Biochemist: The target is ADP-ribosylation factor: MGNLFGSLFKGLFGKKEVRILMVGLDAAGKTTILYKLKLGEIVTTIPTIGFNVETVEYKNISFTVWDVGGQDKIRPLWRHYFQNTQGLIFVVDSNDRERVNEARDELMRMLSEDELRDAALLVFANKQDLPNAMNAAEVTDKLGLHSLRHRTWYIQATCATNGDGLYEGLDWLSNELKGQK

The starting minibinder is: QSPEEARAIAAELARLFRRIKELFAIGLKLIDKMEEGDEGLEAEFKAYADEFFATVERFVRVKHLQ

In silico complex, binder last:
């Protein structure tokens, strides 16, 4: 189990550094996904300086969970990180109908950043194990994904706690990143 | 890992953490100047951001040695 996800990224090992940014509202499951990948030790920055992210590095690939709530003053600093981001994973709680519009607004804000213009977008419609969860088609509709122009995107239903869907989503992302120059 | 190696790792982490704090303060000052409309700061900010993220990455790598 530990290196199954790592094998998906073999085709990227010849590239320079590959950075994948994972975003989404709090409690959507981002940290659970990061731990489930079992790619290595997760390192957090020190929250007292207003820079709170969780990162795991695997070979030349970096996965970073980003918690940026309320930190707009340091956004110019974050934009430099965006410039080196090839993949964007947006995690949404499919069972949280109350906050799905907030999730859409956050997604569109991230996609409006010029520095992320070329990043491939993978959406994890997470928490599909819950009986009232929106399916992937409903999440697609609520997030407005069909309205995106000039953006490569894919949506994958997932249950991060048991790992369902993670391999399929990351396989798509890895294949997309292999095609980038 | 010997006691000397453990002390060297701890010392390097302390040095890197101190540098990260210094760089963060420098960054806030640069951002303030850019928000005030100062021009010509793009190269300085890029050099700062490059060093900041390199220092954070070094901190992460050294911490893995503990």
């Amino acid at each position: 189990m530990g290196n199954l996800f790592g094998s998906l990224f073999k085709g990227l090992f010849g590239k320079k550094e590959v950075r994948i940014l994972m975003v989404g509202l709090d409690a959507a499951g981002k940290t659970t996904i990061l731990y489930k990948l079992k790619l290595g030790e997760i390192v957090t920055t020190i929250p007292t300086i207003g820079f709170n992210v969780e990162t795991v590095e695997y070979k030349n690939i970096s996965f970073t969970v980003w918690d940026v709530g309320g930190q707009d003053k340091i956004r110019p600093l974050w934009r430099h990180y965006f410039q080196n981001t090839q993949g964007l994973i947006f995690v949404v709680d499919s069972n949280d109908r109350e906050r799905v519009n907030e999730a859409r607004d956050e997604l569109m804000r991230m996609l409006s950043e010029d520095e992320l213009r070329d990043a491939a977008l993978l959406v994890f419609a997470n928490k599909q194990d819950l009986p009232n969860a929106m399916n992937a088609a409903e999440v697609t509709d609520k997030l407005g994904l069909h309205s995106l122009r000039h953006r490569t995107w894919y949506i994958q239903a997932t249950c991060a706690t048991n790992g369902d869907g993670l391999y399929e989503g990351l396989d798509w992302l890895s294949n997309e990143l292999k095609g980038q120059k | 890992q010997s006691p000397e190696e453990a002390r060297a790792i701890a010392a390097e982490l302390a040095r890197l953490f101190r540098r990260i704090k210094e760089l963060f303060a420098i960054g806030l000052k640069l951002i303030d100047k850019m928000e005030e409309g100062d021009e010509g700061l793009e190269a300085e900010f890029k050099a700062y951001a490059d060093e900041f993220f390199a220092t954070v990455e070094r901190f992460v790598r050294v911490k893995h040695l503990q």

Structural biologist: Every structure and binding effect we discuss is inferred by computation, not measured.

Biochemist: The first round changes the binder's K to D at position 29, in helix 1. What happens?

Structural biologist: Predicted affinity is about the same. Neither version has a reliable placement on the target, so contacts cannot tell us what the charge reversal does.

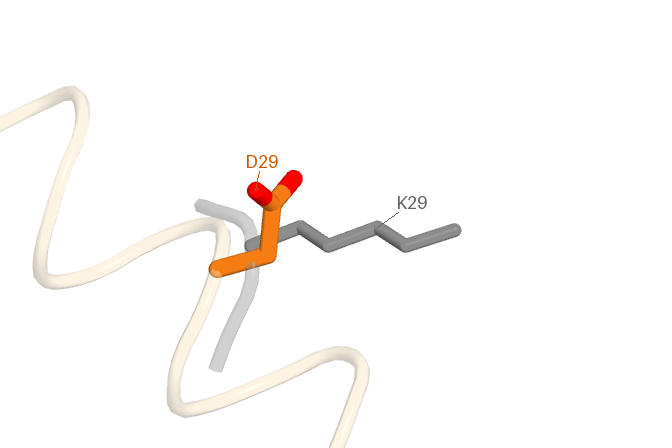
K to D at position 29, with the old side chain gray and the new one orange; target residues, otherwise blue, are too distant to appear. Throughout, dashed lines are the polar contacts of just the one model drawn; the description keeps to bonds found in a majority of the models.

Biochemist: And K to R at position 21, in the same helix?

Structural biologist: There is no clear predicted effect. The positive charge is preserved, and the binding mode stays uncertain.

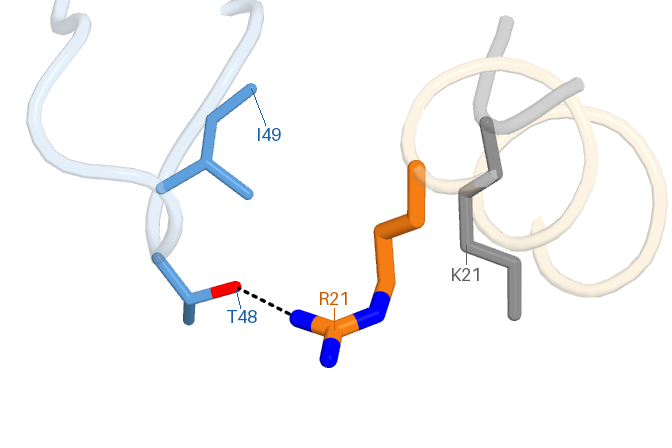
K to R at position 21, with target T48 and I49.

Biochemist: What about E to Y at position 57, in helix 2?

Structural biologist: Predicted affinity holds level. Trading an acid for an aromatic ring leaves the placement unresolved.

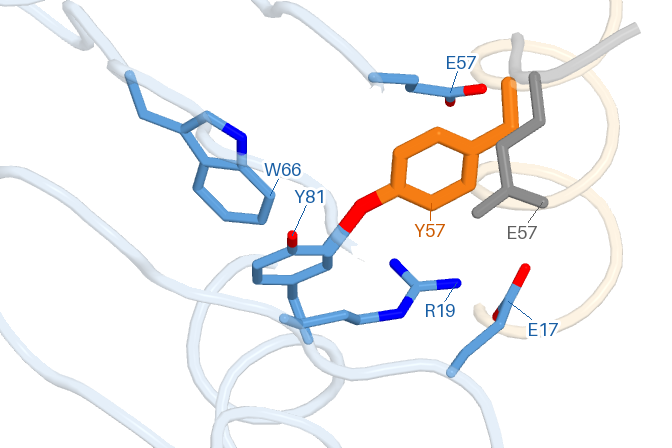
E to Y at position 57, with target E17, R19, E57, W66 and Y81.

Biochemist: Suppose F to I at position 52 comes with E to N at position 57?

Structural biologist: The pair is predicted to impair binding. Helix 2 loses a ring and a charge together, so neither change can be singled out.

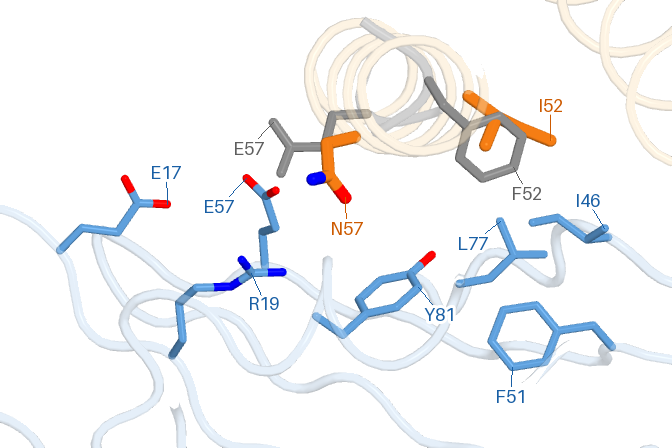
F to I at position 52 and E to N at position 57, with target residues including R19, F51 and L77.

Biochemist: And F to W at position 52 alone?

Structural biologist: Predicted affinity falls. Both replacements alter phenylalanine's shape, which may matter here, though no dependable contacts confirm that.

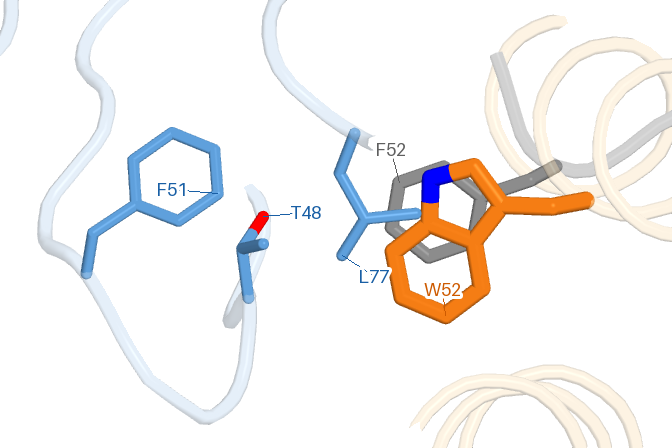
F to W at position 52, with target T48, F51 and L77.

Biochemist: How does A to I at position 49 fare?

Structural biologist: It is predicted to destabilize the complex. A branched side chain might crowd this part of helix 2, but the geometry is too uncertain to say.

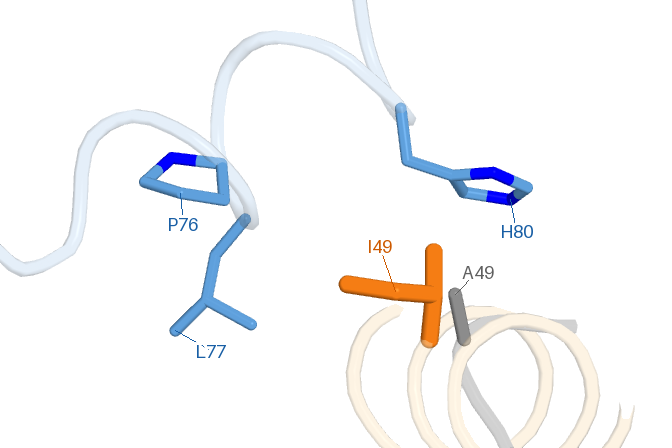
A to I at position 49, with target P76, L77 and H80.

Biochemist: Farther along that helix, V to M at position 60?

Structural biologist: Predicted binding is essentially unchanged. A longer, flexible side chain does not settle where the binder sits.

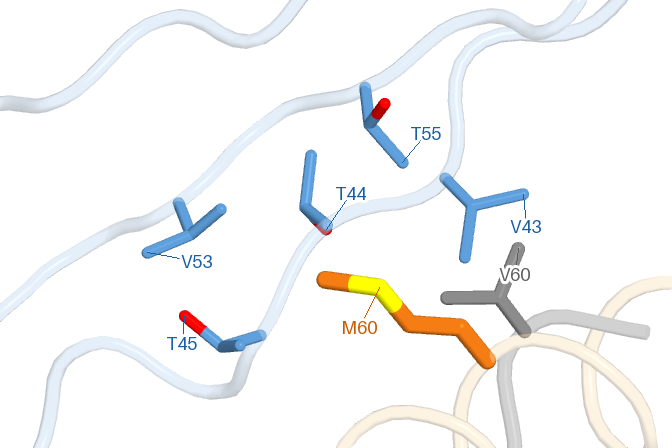
V to M at position 60, with target V43, T44, T45, V53 and T55.

Biochemist: And V to L at position 60?

Structural biologist: Again, predicted affinity hardly moves. With the binder still unplaced, no preference emerges among these hydrophobic residues.

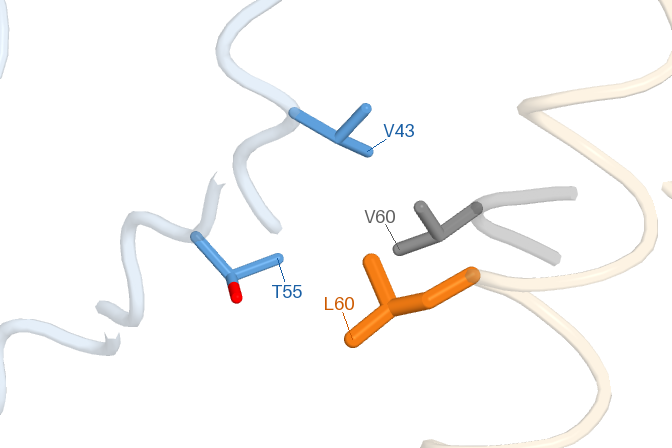
V to L at position 60, with target V43 and T55.

Biochemist: What does E to Q at position 57 do?

Structural biologist: It brings no evident predicted gain or loss. Removing the charge at similar size is not enough to define an interface.

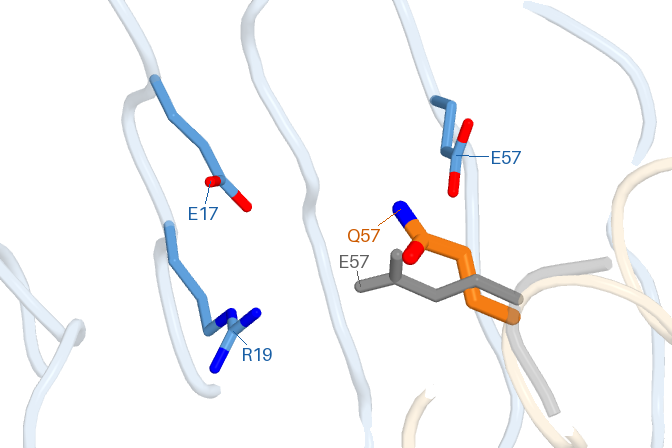
E to Q at position 57, with target E17, R19 and E57.

Biochemist: In helix 1, I to Q at position 31?

Structural biologist: Predicted affinity is lower. Losing hydrophobic surface may be the cost, although there are no trustworthy contacts to compare. The starting design remains the current lead.

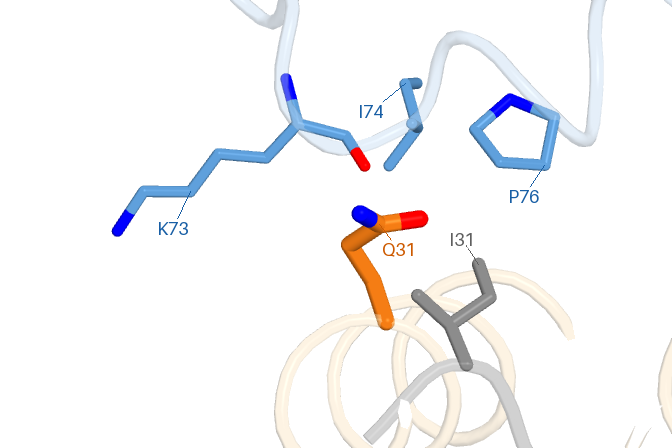
I to Q at position 31, with target K73, I74 and P76.

Biochemist: What about F to E at position 17, also in helix 1?

Structural biologist: This is predicted to improve binding and becomes the current lead. The binder now has a well-defined placement, with its E17 against target I46. An acid touching a hydrophobic residue does not explain the gain; perhaps the phenylalanine favors competing arrangements.

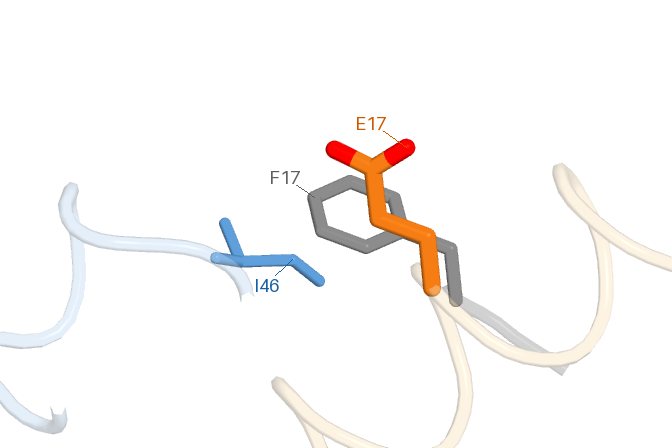
F to E at position 17, with target I46.

Biochemist: On that background, F to V at position 24 with V to H at position 60?

Structural biologist: That gives a large predicted loss. In the current lead, binder F24 nestles among target I49, F51, I74 and L77, while binder V60 meets target V43 and E57. The variant can no longer be placed reliably. Valine probably underfills the hydrophobic patch, but the more polar histidine could also be responsible. Neither is kept.

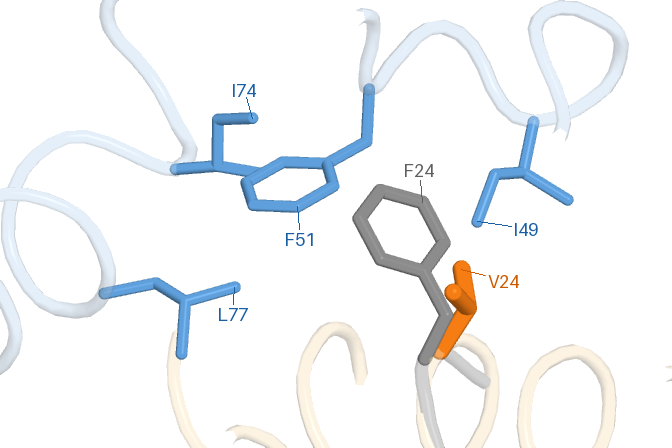
F to V at position 24, overlaid on the earlier design's pose, with target I49, F51, I74 and L77.

Biochemist: And F to M at position 53, in helix 2?

Structural biologist: Predicted affinity falls, so phenylalanine stays. Its ring rests against target F51, W66, L77, H80 and Y81, whereas methionine leaves the binding mode uncertain. This largely aromatic surface seems to need a rigid ring as well as hydrophobicity.

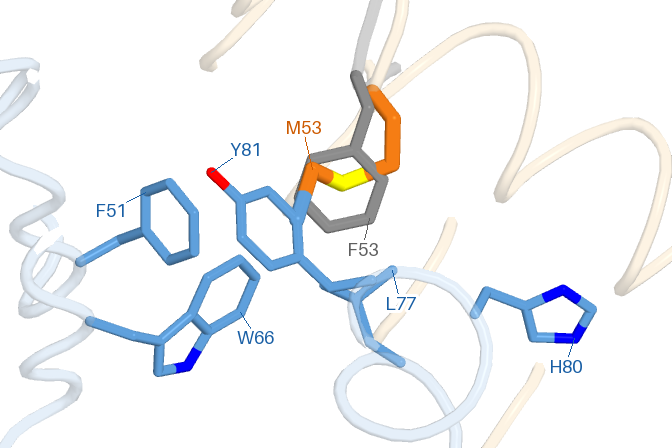
F to M at position 53, with target F51, W66, L77, H80 and Y81.

Biochemist: One helical turn along, V to W at position 56?

Structural biologist: The change is predicted to stabilize the complex and is carried forward. Valine only grazes target T45; tryptophan spreads across target V43, T45, F51 and V53. Filling that space plausibly outweighs the contact lost between binder H64 and target V43.

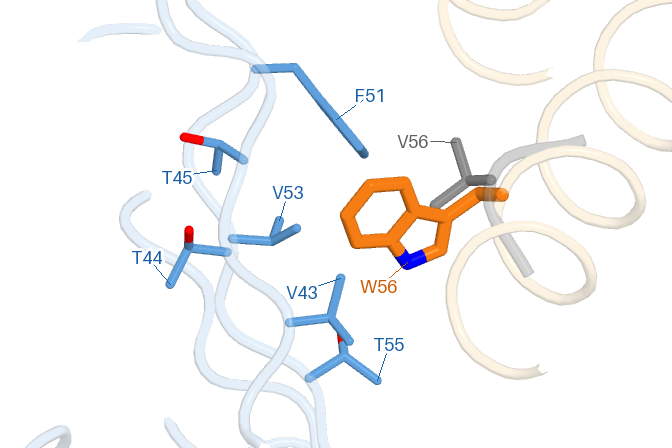
V to W at position 56, with target V43, T44, T45, F51, V53 and T55.

Biochemist: What follows from E to Q at position 57 plus H to Q at position 64?

Structural biologist: Predicted affinity rises, and both join the current lead. Binder E57 forms a salt bridge with target R19 but lies near the like-charged target E17. Glutamine gives up the bridge, hydrogen-bonds to target E17 and touches target E57.

Near the end of helix 2, binder Q64 still lies against target E41 and E57, but hydrogen-bonds to the backbone of E57 where histidine uses that of E41. Binder W56 also gains a hydrogen bond to target T55. Relieving repulsion may help, yet neither change earns the credit alone; Q57 by itself makes little predicted difference in the starting design.

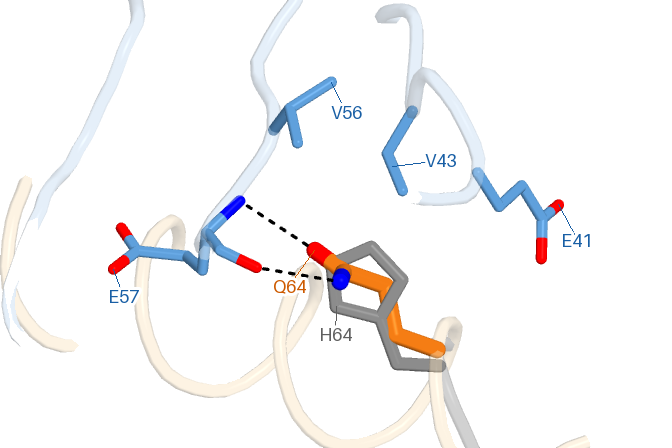
H to Q at position 64, with target E41, V43, V56 and E57.

Biochemist: And G to I at position 27, in helix 1?

Structural biologist: Predicted affinity is higher, and the change is kept. Glycine makes no consistent target contact, while isoleucine reaches target L77. Packing around that leucine shifts: binder F24 regains contact, and binder F45 and Y48 lose it. Isoleucine may cover the leucine better, and replacing glycine may also steady the helix.

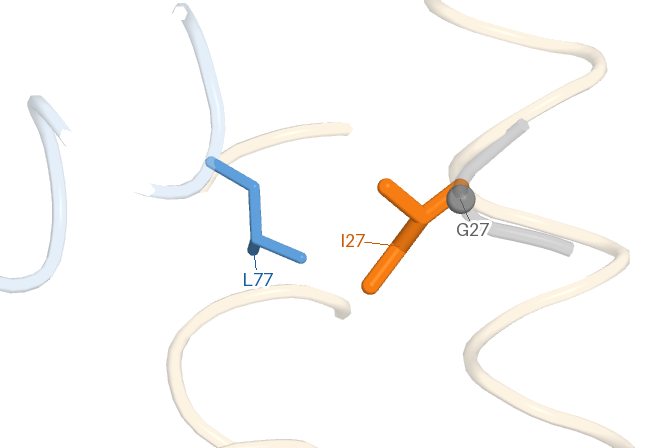
G to I at position 27, with target L77.

Biochemist: Which design comes out best overall?

Structural biologist: The one from that last round: QSPEEARAIAAELARLERRIKELFAIILKLIDKMEEGDEGLEAEFKAYADEFFATWQRFVRVKQLQ

It carries E17, I27, W56, Q57 and Q64. Its predicted affinity is far higher than the starting design's, and its interface is modelled with confidence.

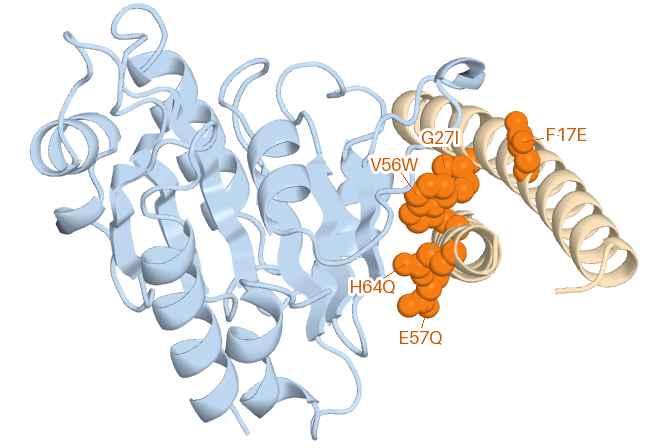
The final complex, with the target pale blue, the binder pale orange and side chains that differ from the start as orange spheres.

Biochemist: So what does this target want from a binder?

Structural biologist: The predictions favor a broad hydrophobic face spanning both helices, built around aromatic rings. Binder F24 covers target I49, F51, I74 and L77; binder F52 meets target F51 and L77; and binder F53 lies against target W66, L77, H80 and Y81. They also favor a bulky tryptophan at binder position 56, reaching target V43, V53 and T55, and aliphatic side chains at binder positions 27 and 31, over target L77 and P76.

Polar residues border that face. Glutamate is favored at binder position 17, for unclear reasons, and glutamines at 57 and 64 are favored as a pair. The final model also has salt bridges from binder D32 and E35 to target K73, and from binder R61 to target E57, though no round tests them.

On the binder, the predictions argue against methionine at 53, tryptophan at 52, polar glutamine at 31, and isoleucine at 49, where a small alanine already touches target H80. Shrinking F24 or F52 also looks risky, although each is tried only alongside another change.